The target was acylphosphatase from Enterobacteriaceae.

Target sequence: MEKCVICWVYGQVQGVGFRYFTQQEAGRLGLRGYAMNLDDGSVEVVACGNDERVEKLLAWLKAARPAQRSG

Starting antibody Fv, with heavy (H:) and light (L:) chains each numbered sequentially: VH: EVQLVQSGPELKKPGASVKVSCKASGYLSPADDINWVRQAPGQGLEWMGWIDVNTGKPTYADDFKGRFVFSLDTSVSTAYLQISSLKAEDTAVYYCERLAQHPNWGQGTLVTVSS VL: DIQVTQSPSSLSASVGDRVTITCITSTDIGSYLNWYQQKPGKVPKLLISGADYLQPGVPSRFSGSGSGTDFTLTISSLQPEDVATYYCLQYYDDILTFGQGTKVEIK

Structure prediction before any mutation:
């Protein structure tokens, strides 16, 4: 089953490193999507693909960052 | 498969200005970052800074705060590096680079500053 | 700013030798380090991202290791086409830093 999720990650996340590493982790999981800086200091993460692999990315994001939202 | 194509070589006198372009062959995504990297002749790579495509906000390394300006024109998928008050030590190849899933570099633009 | 010290600055080795290149950072950067290869007259090429993730199409003789402050690029069996300058790049914060480079030659 495939799905797409959108979430917003807060904290010290708008440097090149966080978005790049997030994109690399998504790629390792076979997911499509992006990580984009927003004007409010958050990063919007969109991930699409296999349901279980999307959940793994979300868990990785929670372990790596203090807060996020799902959409 | 997005390619970054830079403008051609420049020969300038000290005190002049130059504007190097970096055009994406496809589309610059709001999630993209365009980094600028300098390499003086025979020297290593030196990161100058980057510009956030979504917010348009540039970030400069300390040595590049001042005469160096990053900008974007997203309507033509192009990033720019402008260097004012050119000095001889600005002679270098200037690269644009994206750190996306398909990381790629522009081919470089040689800027030569000589009397 | 995070300082990156790359060593050695140059090395010369025989075909088939194991080559190691080290980058040491002034602060803990986790695994936020890339390795690049630049052959003479060419643009740099990303070899390894995230300290140890080999990029598609890069020969398996290349590997990366390390985390925190100490990072290593290894070429298990040097080949003639590996003559290049190698750079690490830290991308932990908003300000990125290249190592000074390591020029690798065949003797």
């Amino acid at each position: 089953m495939e799905k797409c999720v959108i979430c917003w990650v807060y904290g010290q996340v708008q440097g090149v490193g966080f978005r790049y590493f997030t994109q690399q982790e998504a790629g390792r999981l076979g997911l499509r999507g992006y990580a984009m800086n927003l004007d409010d200091g958050s990063v919007e993460v969109v991930a699409c693909g296999n349901d279980e692999r999307v959940e793994k990315l979300l868990a990785w994001l929670k372990a790596a960052r203090p807060a996020q939202r799902s959409g | 498969e997005v390619q970054l194509v830079q403008s051609g070589p420049e020969l300038k006198k000290p005190g002049a200005s130059v504007k190097v372009s970096c055009k994406a062959s496809g589309y610059l995504s709001p999630a993209d970052d365009i980094n600028w990297v300098r390499q003086a002749p025979g020297q290593g790579l030196e990161w100058m800074g980057w510009i956030d495509v979504n917010t348009g906000k540039p970030t400069y390394a300390d040595d590049f705060k001042g005469r160096f300006v990053f900008s974007l024109d997203t309507s033509v998928s192009t990033a720019y590096l402008q260097i004012s008050s050119l000095k001889a030590e600005d002679t270098a190849v200037y690269y644009c680079e994206r750190l996306a899933q398909h990381p790629n570099w522009g081919q470089g633009t040689l800027v030569t500053v000589s009397s | 700013d995070i300082q990156v010290t790359q060593s050695p600055s140059s090395l010369s080795a025989s075909v088939g030798d194991r080559v190691t290149i080290t980058c040491i950072t002034s602060t803990d950067i986790g695994s936020y380090l890339n390795w690049y290869q630049q052959k003479p007259g060419k643009v740099p090429k990303l070899l390894i991202s995230g300290a140890d993730y080999l990029q598609p199409g890069v020969p398996s003789r290349f590997s990366g290791s390390g985390s925190g402050t100490d990072f290593t690029l290894t070429i298990s069996s040097l080949q003639p086409e590996d003559v290049a300058t190698y750079y690490c790049l830290q991308y932990y914060d908003d300000i990125l830093t290249f190592g000074q480079g390591t020029k690798v030659e065949i003797k």

All structures and binding outcomes described here were predicted by computation, and none was measured in an assay.

The first variant carried L:Y91L in CDR-L3. The original tyrosine lay against the target's Gly17 and Tyr20 (target residues carry no prefix) and shared a backbone hydrogen bond with Gly17. The variant outperformed the starting design in silico and became the current lead. Leucine lost that bond but kept the packing and also reached Phe21. Among other shifts, H:Asp33 gained a salt bridge to Arg19 and L:Ser49 a hydrogen bond to Tyr20, while hydrogen bonds to Arg65 and Gly15 disappeared. A smaller hydrophobic side chain may have let the antibody settle more favorably against this target helix.

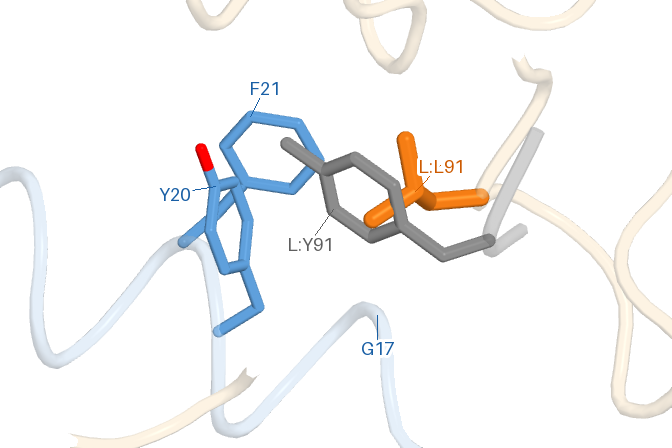
L:Y91L, with the old side chain in gray, the new one in orange, and target Gly17, Tyr20 and Phe21 in blue. The close-ups each come from a single predicted structure, whose polar contacts are dashed; the text follows the consensus of the predictions, so the two can differ.

In CDR-H2, H:D52Q replaced an aspartate that rested against Asn37 and hydrogen-bonded to it. Predicted affinity was essentially unchanged, and the current lead stayed. Glutamine kept the hydrogen bond without the packing, and contacts elsewhere were both gained and lost. A neutral polar group apparently served about as well as a charged one.

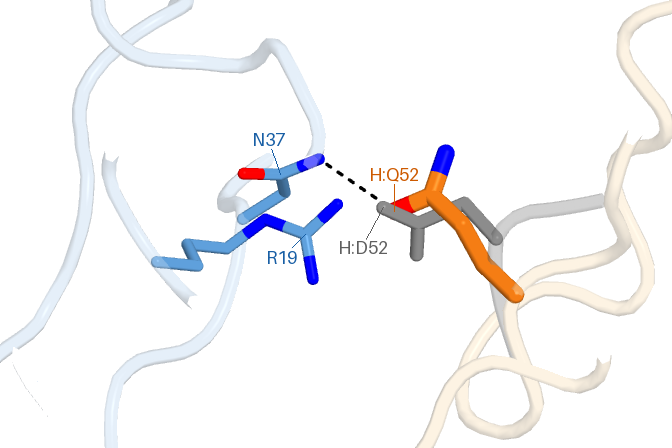
H:D52Q beside target Arg19 and Asn37.

L:Y53F removed the hydroxyl from a CDR-L2 tyrosine that leaned on Arg28. The substitution was expected neither to help nor to hurt, and it was not kept. Phenylalanine met Arg28 too, suggesting that the hydroxyl contributed little.

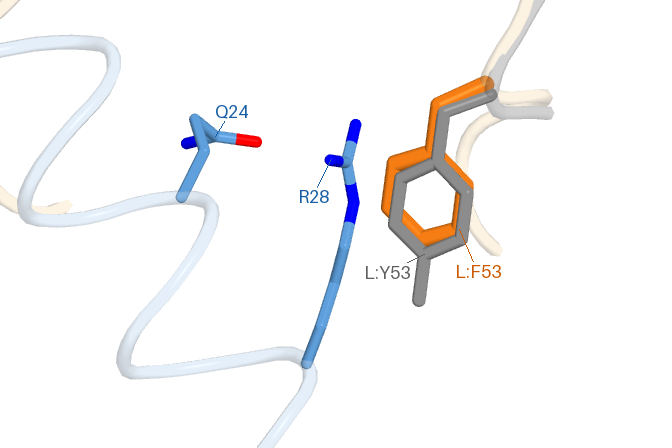
L:Y53F with target Gln24 and Arg28.

Next, L:S49K changed the framework serine that hydrogen-bonded to Tyr20. This variant underperformed the current lead in silico. Its binding orientation was too uncertain for new contacts to be described, but a long, charged lysine may have been hard to accommodate where a small hydroxyl had met the target.

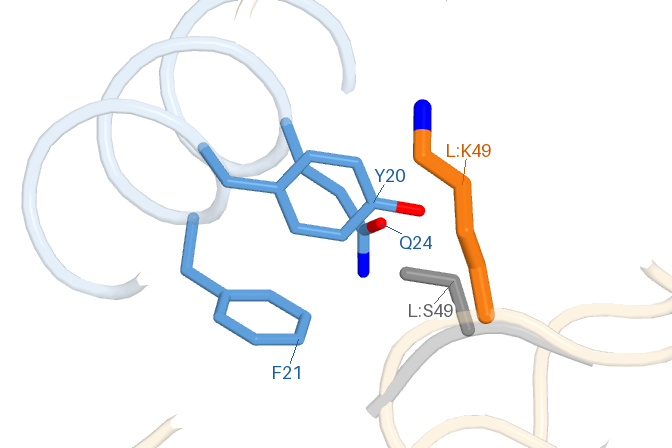
L:S49K near target Tyr20, Phe21 and Gln24.

H:D33K + L:L91M + L:Y92F altered both chains. In CDR-H1, H:Asp33 touched Val16 and paired with Arg19. In CDR-L3, L:Leu91 lay against Gly17, Tyr20 and Phe21, while L:Tyr92 contacted Pro66 and Ala67 and hydrogen-bonded to the latter's backbone. The combination was expected to reduce affinity and was dropped. No dependable complex emerged. Placing lysine opposite the positive Arg19 was a plausible cause, although its effect could not be separated from the others.

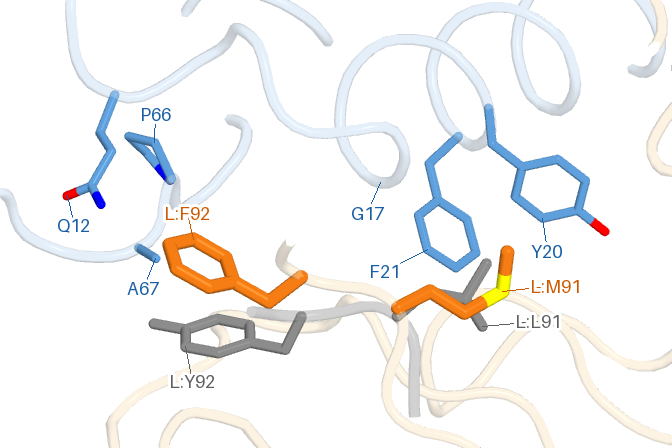
L:L91M + L:Y92F with target Gln12, Gly17, Tyr20, Phe21, Pro66 and Ala67.

H:D33E lengthened that same aspartate, the partner of Val16 and Arg19, by a methylene group. The substitution was expected to enhance affinity, and it joined L:Y91L in the current lead. Glutamate preserved both the packing and the salt bridge, while H:Trp50 lost contact with Arg19 and L:Tyr92 stopped packing against Ala67. The contacts alone did not explain the gain, though the longer reach may have improved the geometry of the charge pair.

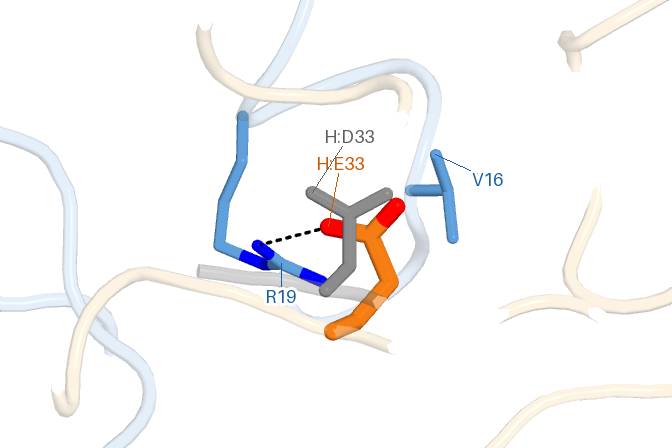
H:D33E beside target Val16 and Arg19.

H:D52I + H:N54Q + H:A100R followed. H:Asp52 hydrogen-bonded to Asn37, its CDR-H2 neighbor H:Asn54 touched Met36 and bonded to the Asn37 backbone, and H:Ala100 in CDR-H3 sat against Arg19. The variant underperformed the current lead by a wide margin in silico and could not be placed reliably on the target. Isoleucine has no side-chain hydrogen bonding, glutamine moves the amide outward, and arginine could repel Arg19, so any of them might have contributed.

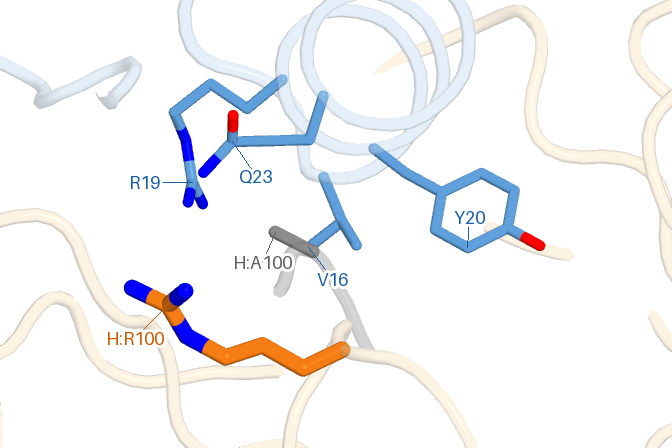
H:A100R, overlaid on the earlier design's pose, with target Val16, Arg19, Tyr20 and Gln23.

In CDR-L1, L:Y32W replaced a tyrosine that contacted Gly17 and Phe21 and hydrogen-bonded to the backbone of Ala64. This variant outperformed the current lead in silico and took its place. Tryptophan gave up the hydrogen bond but added Phe18 to the packing, and nearby L:Asn34 gained a hydrogen bond to Tyr20. The broader ring probably covered more of the hydrophobic helix face, where glycine leaves room for a large partner.

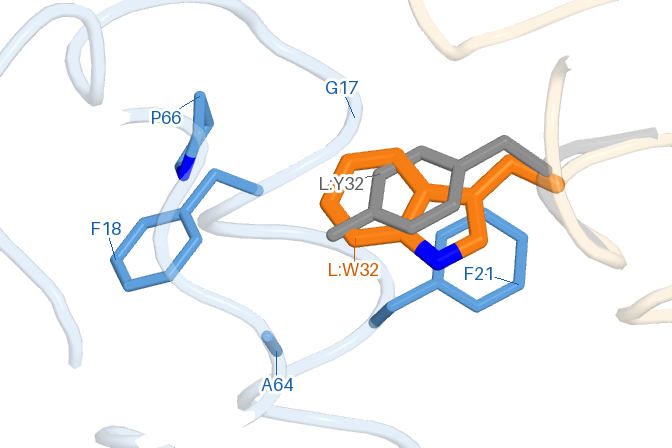
L:Y32W with target Gly17, Phe18, Phe21, Ala64 and Pro66.

L:Y53W made the same exchange at the CDR-L2 tyrosine resting on Arg28. Here it was expected to hurt considerably, and it was discarded. Tryptophan reached Gln24 as well as Arg28, but the antibody shifted, separating H:Trp50 from Gln14 and H:Thr55 from Asn37 and Asp39. Extra bulk on the light-chain side seemed to have bought a local contact at the heavy chain's expense.

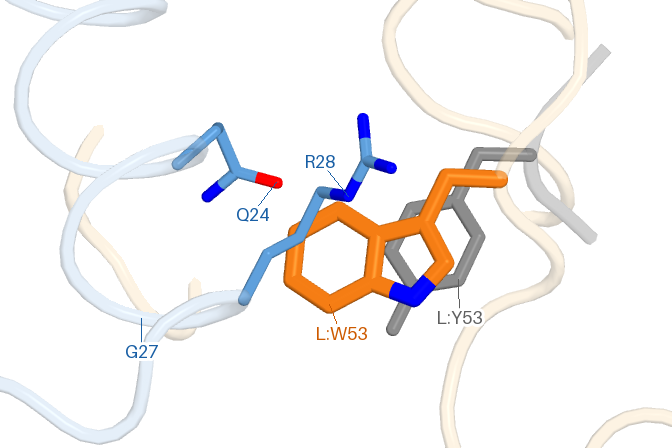
L:Y53W near target Gln24, Gly27 and Arg28.

Another variant combined H:A100N + L:G50I + L:Y53L. H:Ala100 lay against Arg19, while in CDR-L2, L:Gly50 only grazed Phe21 and L:Tyr53 met Arg28. In silico, it badly underperformed the current lead. L:Ile50 nestled against Phe21 and Gln24, but H:Asn100 and L:Leu53 made only glancing contacts. Elsewhere, L:Asp94 gained a hydrogen bond to Gln12 and L:Leu91 lost Gly17. Looser packing around Gly17 and Arg19 may have outweighed the additions, with no single substitution clearly responsible.

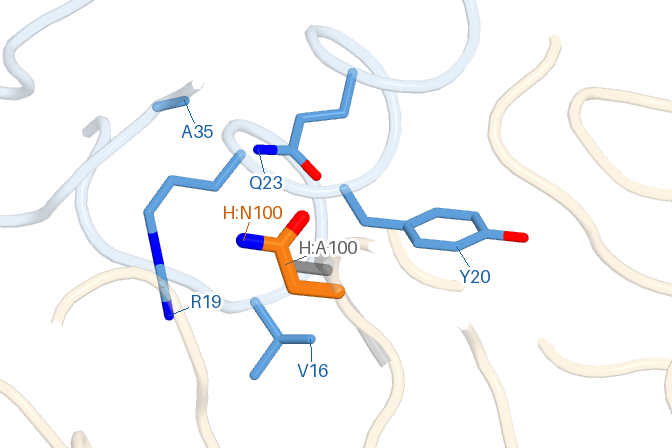
H:A100N with target Val16, Arg19, Tyr20, Gln23 and Ala35.

L:W32F + L:L33I + L:G50N centered on Phe21. L:Trp32 covered that residue along with Gly17 and Phe18, whereas the adjacent L:Leu33 and CDR-L2's L:Gly50 merely brushed it. The set was expected to reduce affinity sharply and was not adopted. The modelled complex was too uncertain to interpret. Shrinking the aromatic ring could have cost hydrophobic coverage, but the accompanying substitutions left the cause open.

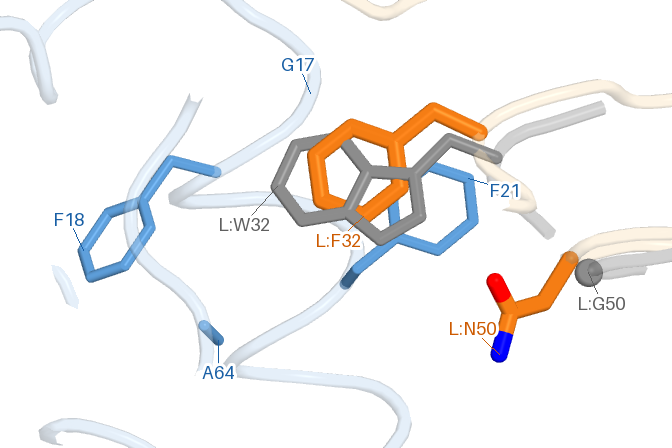
L:W32F + L:G50N with target Gly17, Phe18, Phe21 and Ala64.

H:L99E put an acid in place of the CDR-H3 leucine that contacted Val16 and Tyr20. The variant greatly underperformed the current lead in silico. Glutamate still touched both residues and L:Leu96 gained contact with Val16, while H:Trp50 lost Gln14 and H:Thr55 lost Asp39. The likely cost was stripping water from a charge in largely nonpolar surroundings, a penalty that can arise even when a side chain keeps its neighbors.

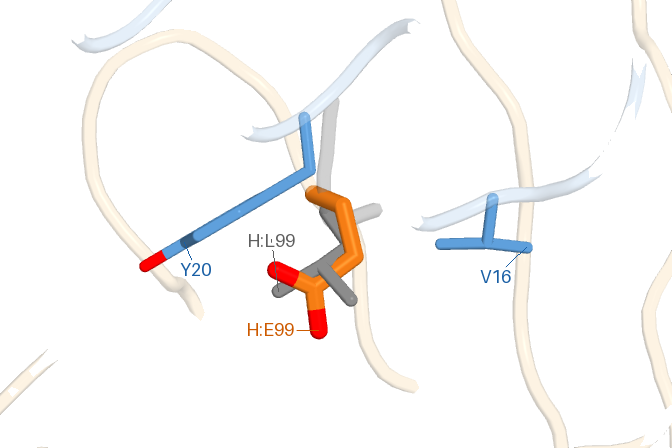
H:L99E beside target Val16 and Tyr20.

H:N35L + L:D93W + L:L96P changed lightly engaged positions. H:Asn35 in CDR-H1 and L:Leu96 in CDR-L3 scarcely reached Val16, and L:Asp93 had no consistent target partner. Together the substitutions were expected to hurt, so the current lead stood. H:Leu35 packed against Val16 and L:Trp93 against Pro66, but L:Pro96 made no lasting contact, H:Glu33 lost Val16, and L:Leu91 lost Gly17. The new packing may have displaced more useful contacts, or proline may have reshaped CDR-L3.

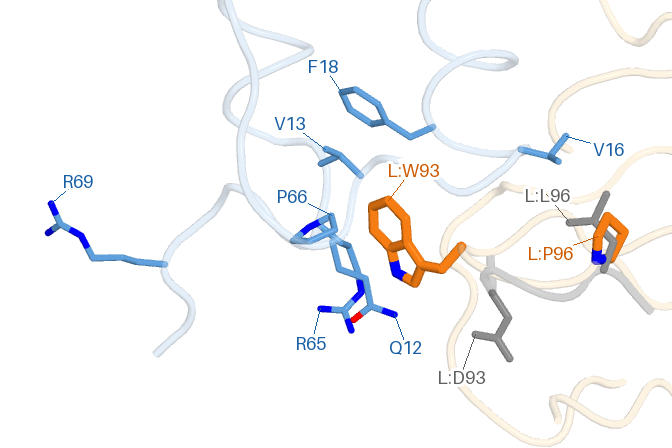
L:D93W + L:L96P with target residues including Val16, Phe18, Arg65 and Pro66.

H:W50Y exchanged the CDR-H2 tryptophan lying against Gln14 and Val16 for a smaller aromatic residue. The variant performed on a par with the current lead in silico and was not carried forward. Tyrosine retained Val16 and traded packing on Gln14 for a hydrogen bond to its backbone, apparently an even exchange.

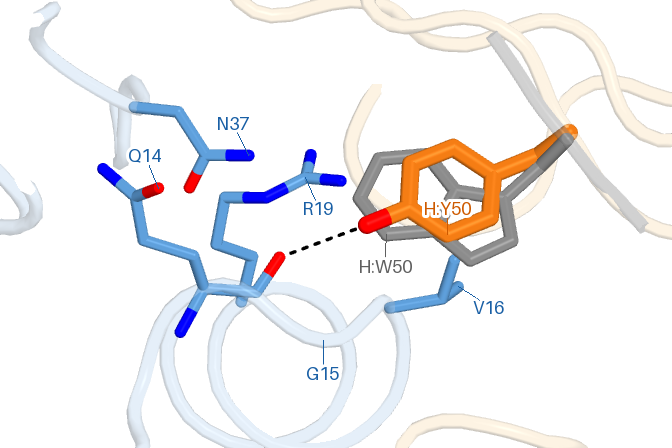
H:W50Y with target Gln14, Gly15, Val16, Arg19 and Asn37.

In CDR-H1, H:P30T replaced a proline that rested on Met36. This substitution was expected to reduce affinity substantially and was left behind. Threonine hardly reached Met36, although L:Leu96 picked up contact with Val16. Proline probably supplied both a nonpolar surface for the methionine and a backbone constraint that held the loop in shape.

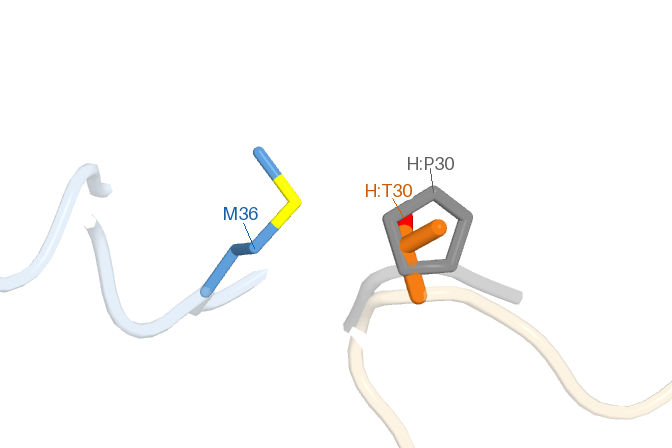
H:P30T beside target Met36.

H:N54D turned an amide into a carboxylate at the CDR-H2 position that touched Met36 and hydrogen-bonded to the Asn37 backbone. The variant underperformed the current lead severely in silico. No trustworthy binding arrangement was obtained, leaving only chemical inference. Aspartate cannot donate a side-chain hydrogen bond as asparagine can, and its charge may also have been unwelcome near Asp39.

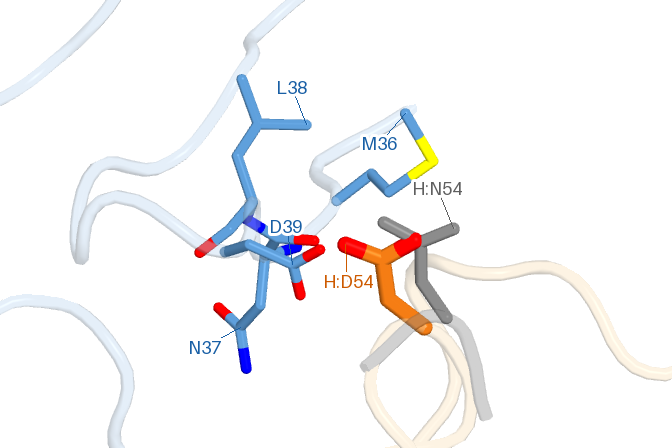
H:N54D, overlaid on the earlier design's pose, with target Met36, Asn37, Leu38 and Asp39.

H:W50E + L:Y53S + L:Y92R replaced aromatic residues in CDR-H2, CDR-L2 and CDR-L3. H:Trp50 contacted Gln14 and Val16, L:Tyr53 leaned on Arg28, and L:Tyr92 by then only skimmed Arg69. The combination was expected to help and became the current lead. H:Glu50 kept Val16, L:Ser53 had no stable contact, and L:Arg92 hydrogen-bonded to the Ala64 backbone, while L:Asn34 lost its bond to Tyr20. The new hydrogen bond or extra negative charge near Arg19 could have contributed, but none of these substitutions was tested alone.

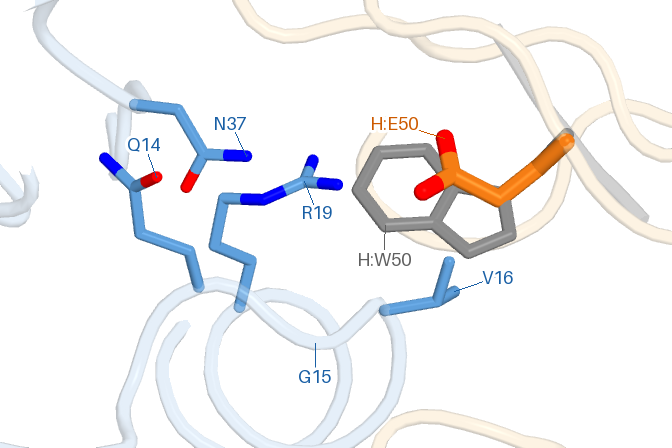
H:W50E with target Gln14, Gly15, Val16, Arg19 and Asn37.

H:A100S + L:W32F + L:R92Y came next. H:Ala100 sat against Arg19 and Tyr20, L:Trp32 covered Gly17, Phe18, Phe21 and Ala64, and L:Arg92 bonded to the Ala64 backbone. The variant underperformed the current lead heavily in silico. H:Ser100 made only faint contacts and L:Phe32 lost Phe18 and Ala64, while L:Tyr92 met Pro66 and hydrogen-bonded to the Ala67 backbone. Thinner packing on the helix was a likely cause, though the individual effects remained unresolved.

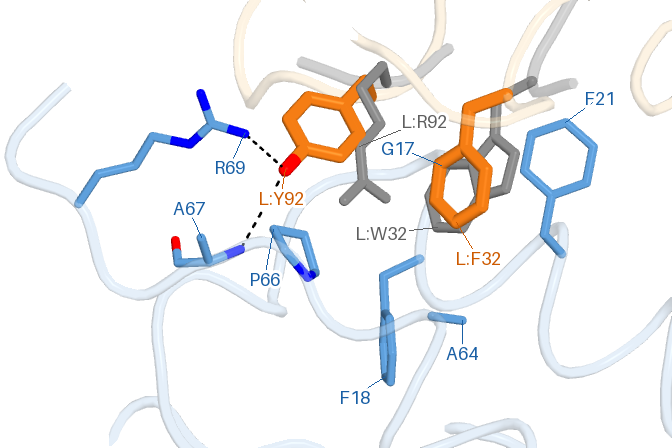
L:W32F + L:R92Y with target residues including Gly17, Phe18, Phe21, Ala64, Pro66 and Ala67.

The best design overall carried H:D33E + H:W50E + L:Y32W + L:Y53S + L:Y91L + L:Y92R. It far outperformed the starting antibody in silico, and its interface was predicted with confidence.

Final sequence: VH: EVQLVQSGPELKKPGASVKVSCKASGYLSPADEINWVRQAPGQGLEWMGEIDVNTGKPTYADDFKGRFVFSLDTSVSTAYLQISSLKAEDTAVYYCERLAQHPNWGQGTLVTVSS VL: DIQVTQSPSSLSASVGDRVTITCITSTDIGSWLNWYQQKPGKVPKLLISGADSLQPGVPSRFSGSGSGTDFTLTISSLQPEDVATYYCLQLRDDILTFGQGTKVEIK

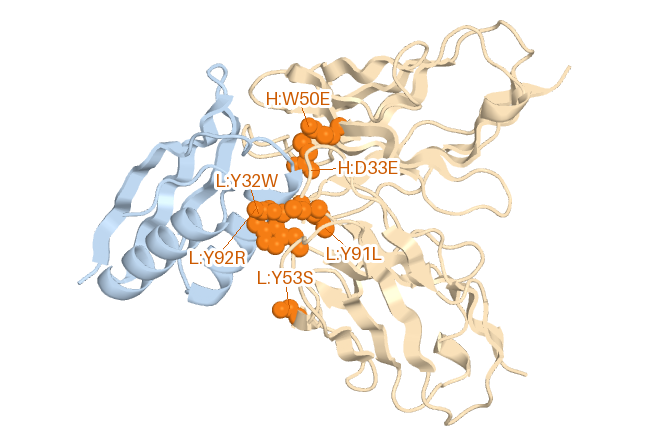
The whole final complex, with the target in pale blue, the binder in pale orange and side chains that differ from the start as orange spheres.

Taken together, the predictions favored a binder that closely covered the target helix from Val16 to Phe21. Its nonpolar surface was best served by tryptophan at L:32 and leucines at L:91 and H:99, with a small serine at L:49 hydrogen-bonding to Tyr20. Arg19 called for an acidic partner, and glutamate was preferred to aspartate at H:33. Alanine seemed to suit H:100, although it was only ever replaced in combinations. Along the strand bearing Met36 and Asn37, the predictions favored proline at H:30, asparagine at H:54 and a hydrogen-bonding residue at H:52, where the final design's aspartate also paired with Arg19. Glutamate at H:50, serine at L:53 and arginine at L:92 were supported only as a set.

The predictions argued against tryptophan at L:53, lysine at L:49, threonine at H:30 and acids at H:54 or H:99. Less directly, they also disfavored positive charge facing Arg19 and phenylalanine at L:32. Added contacts were not expected to help when packing on the helix or the neighboring strand was lost in return.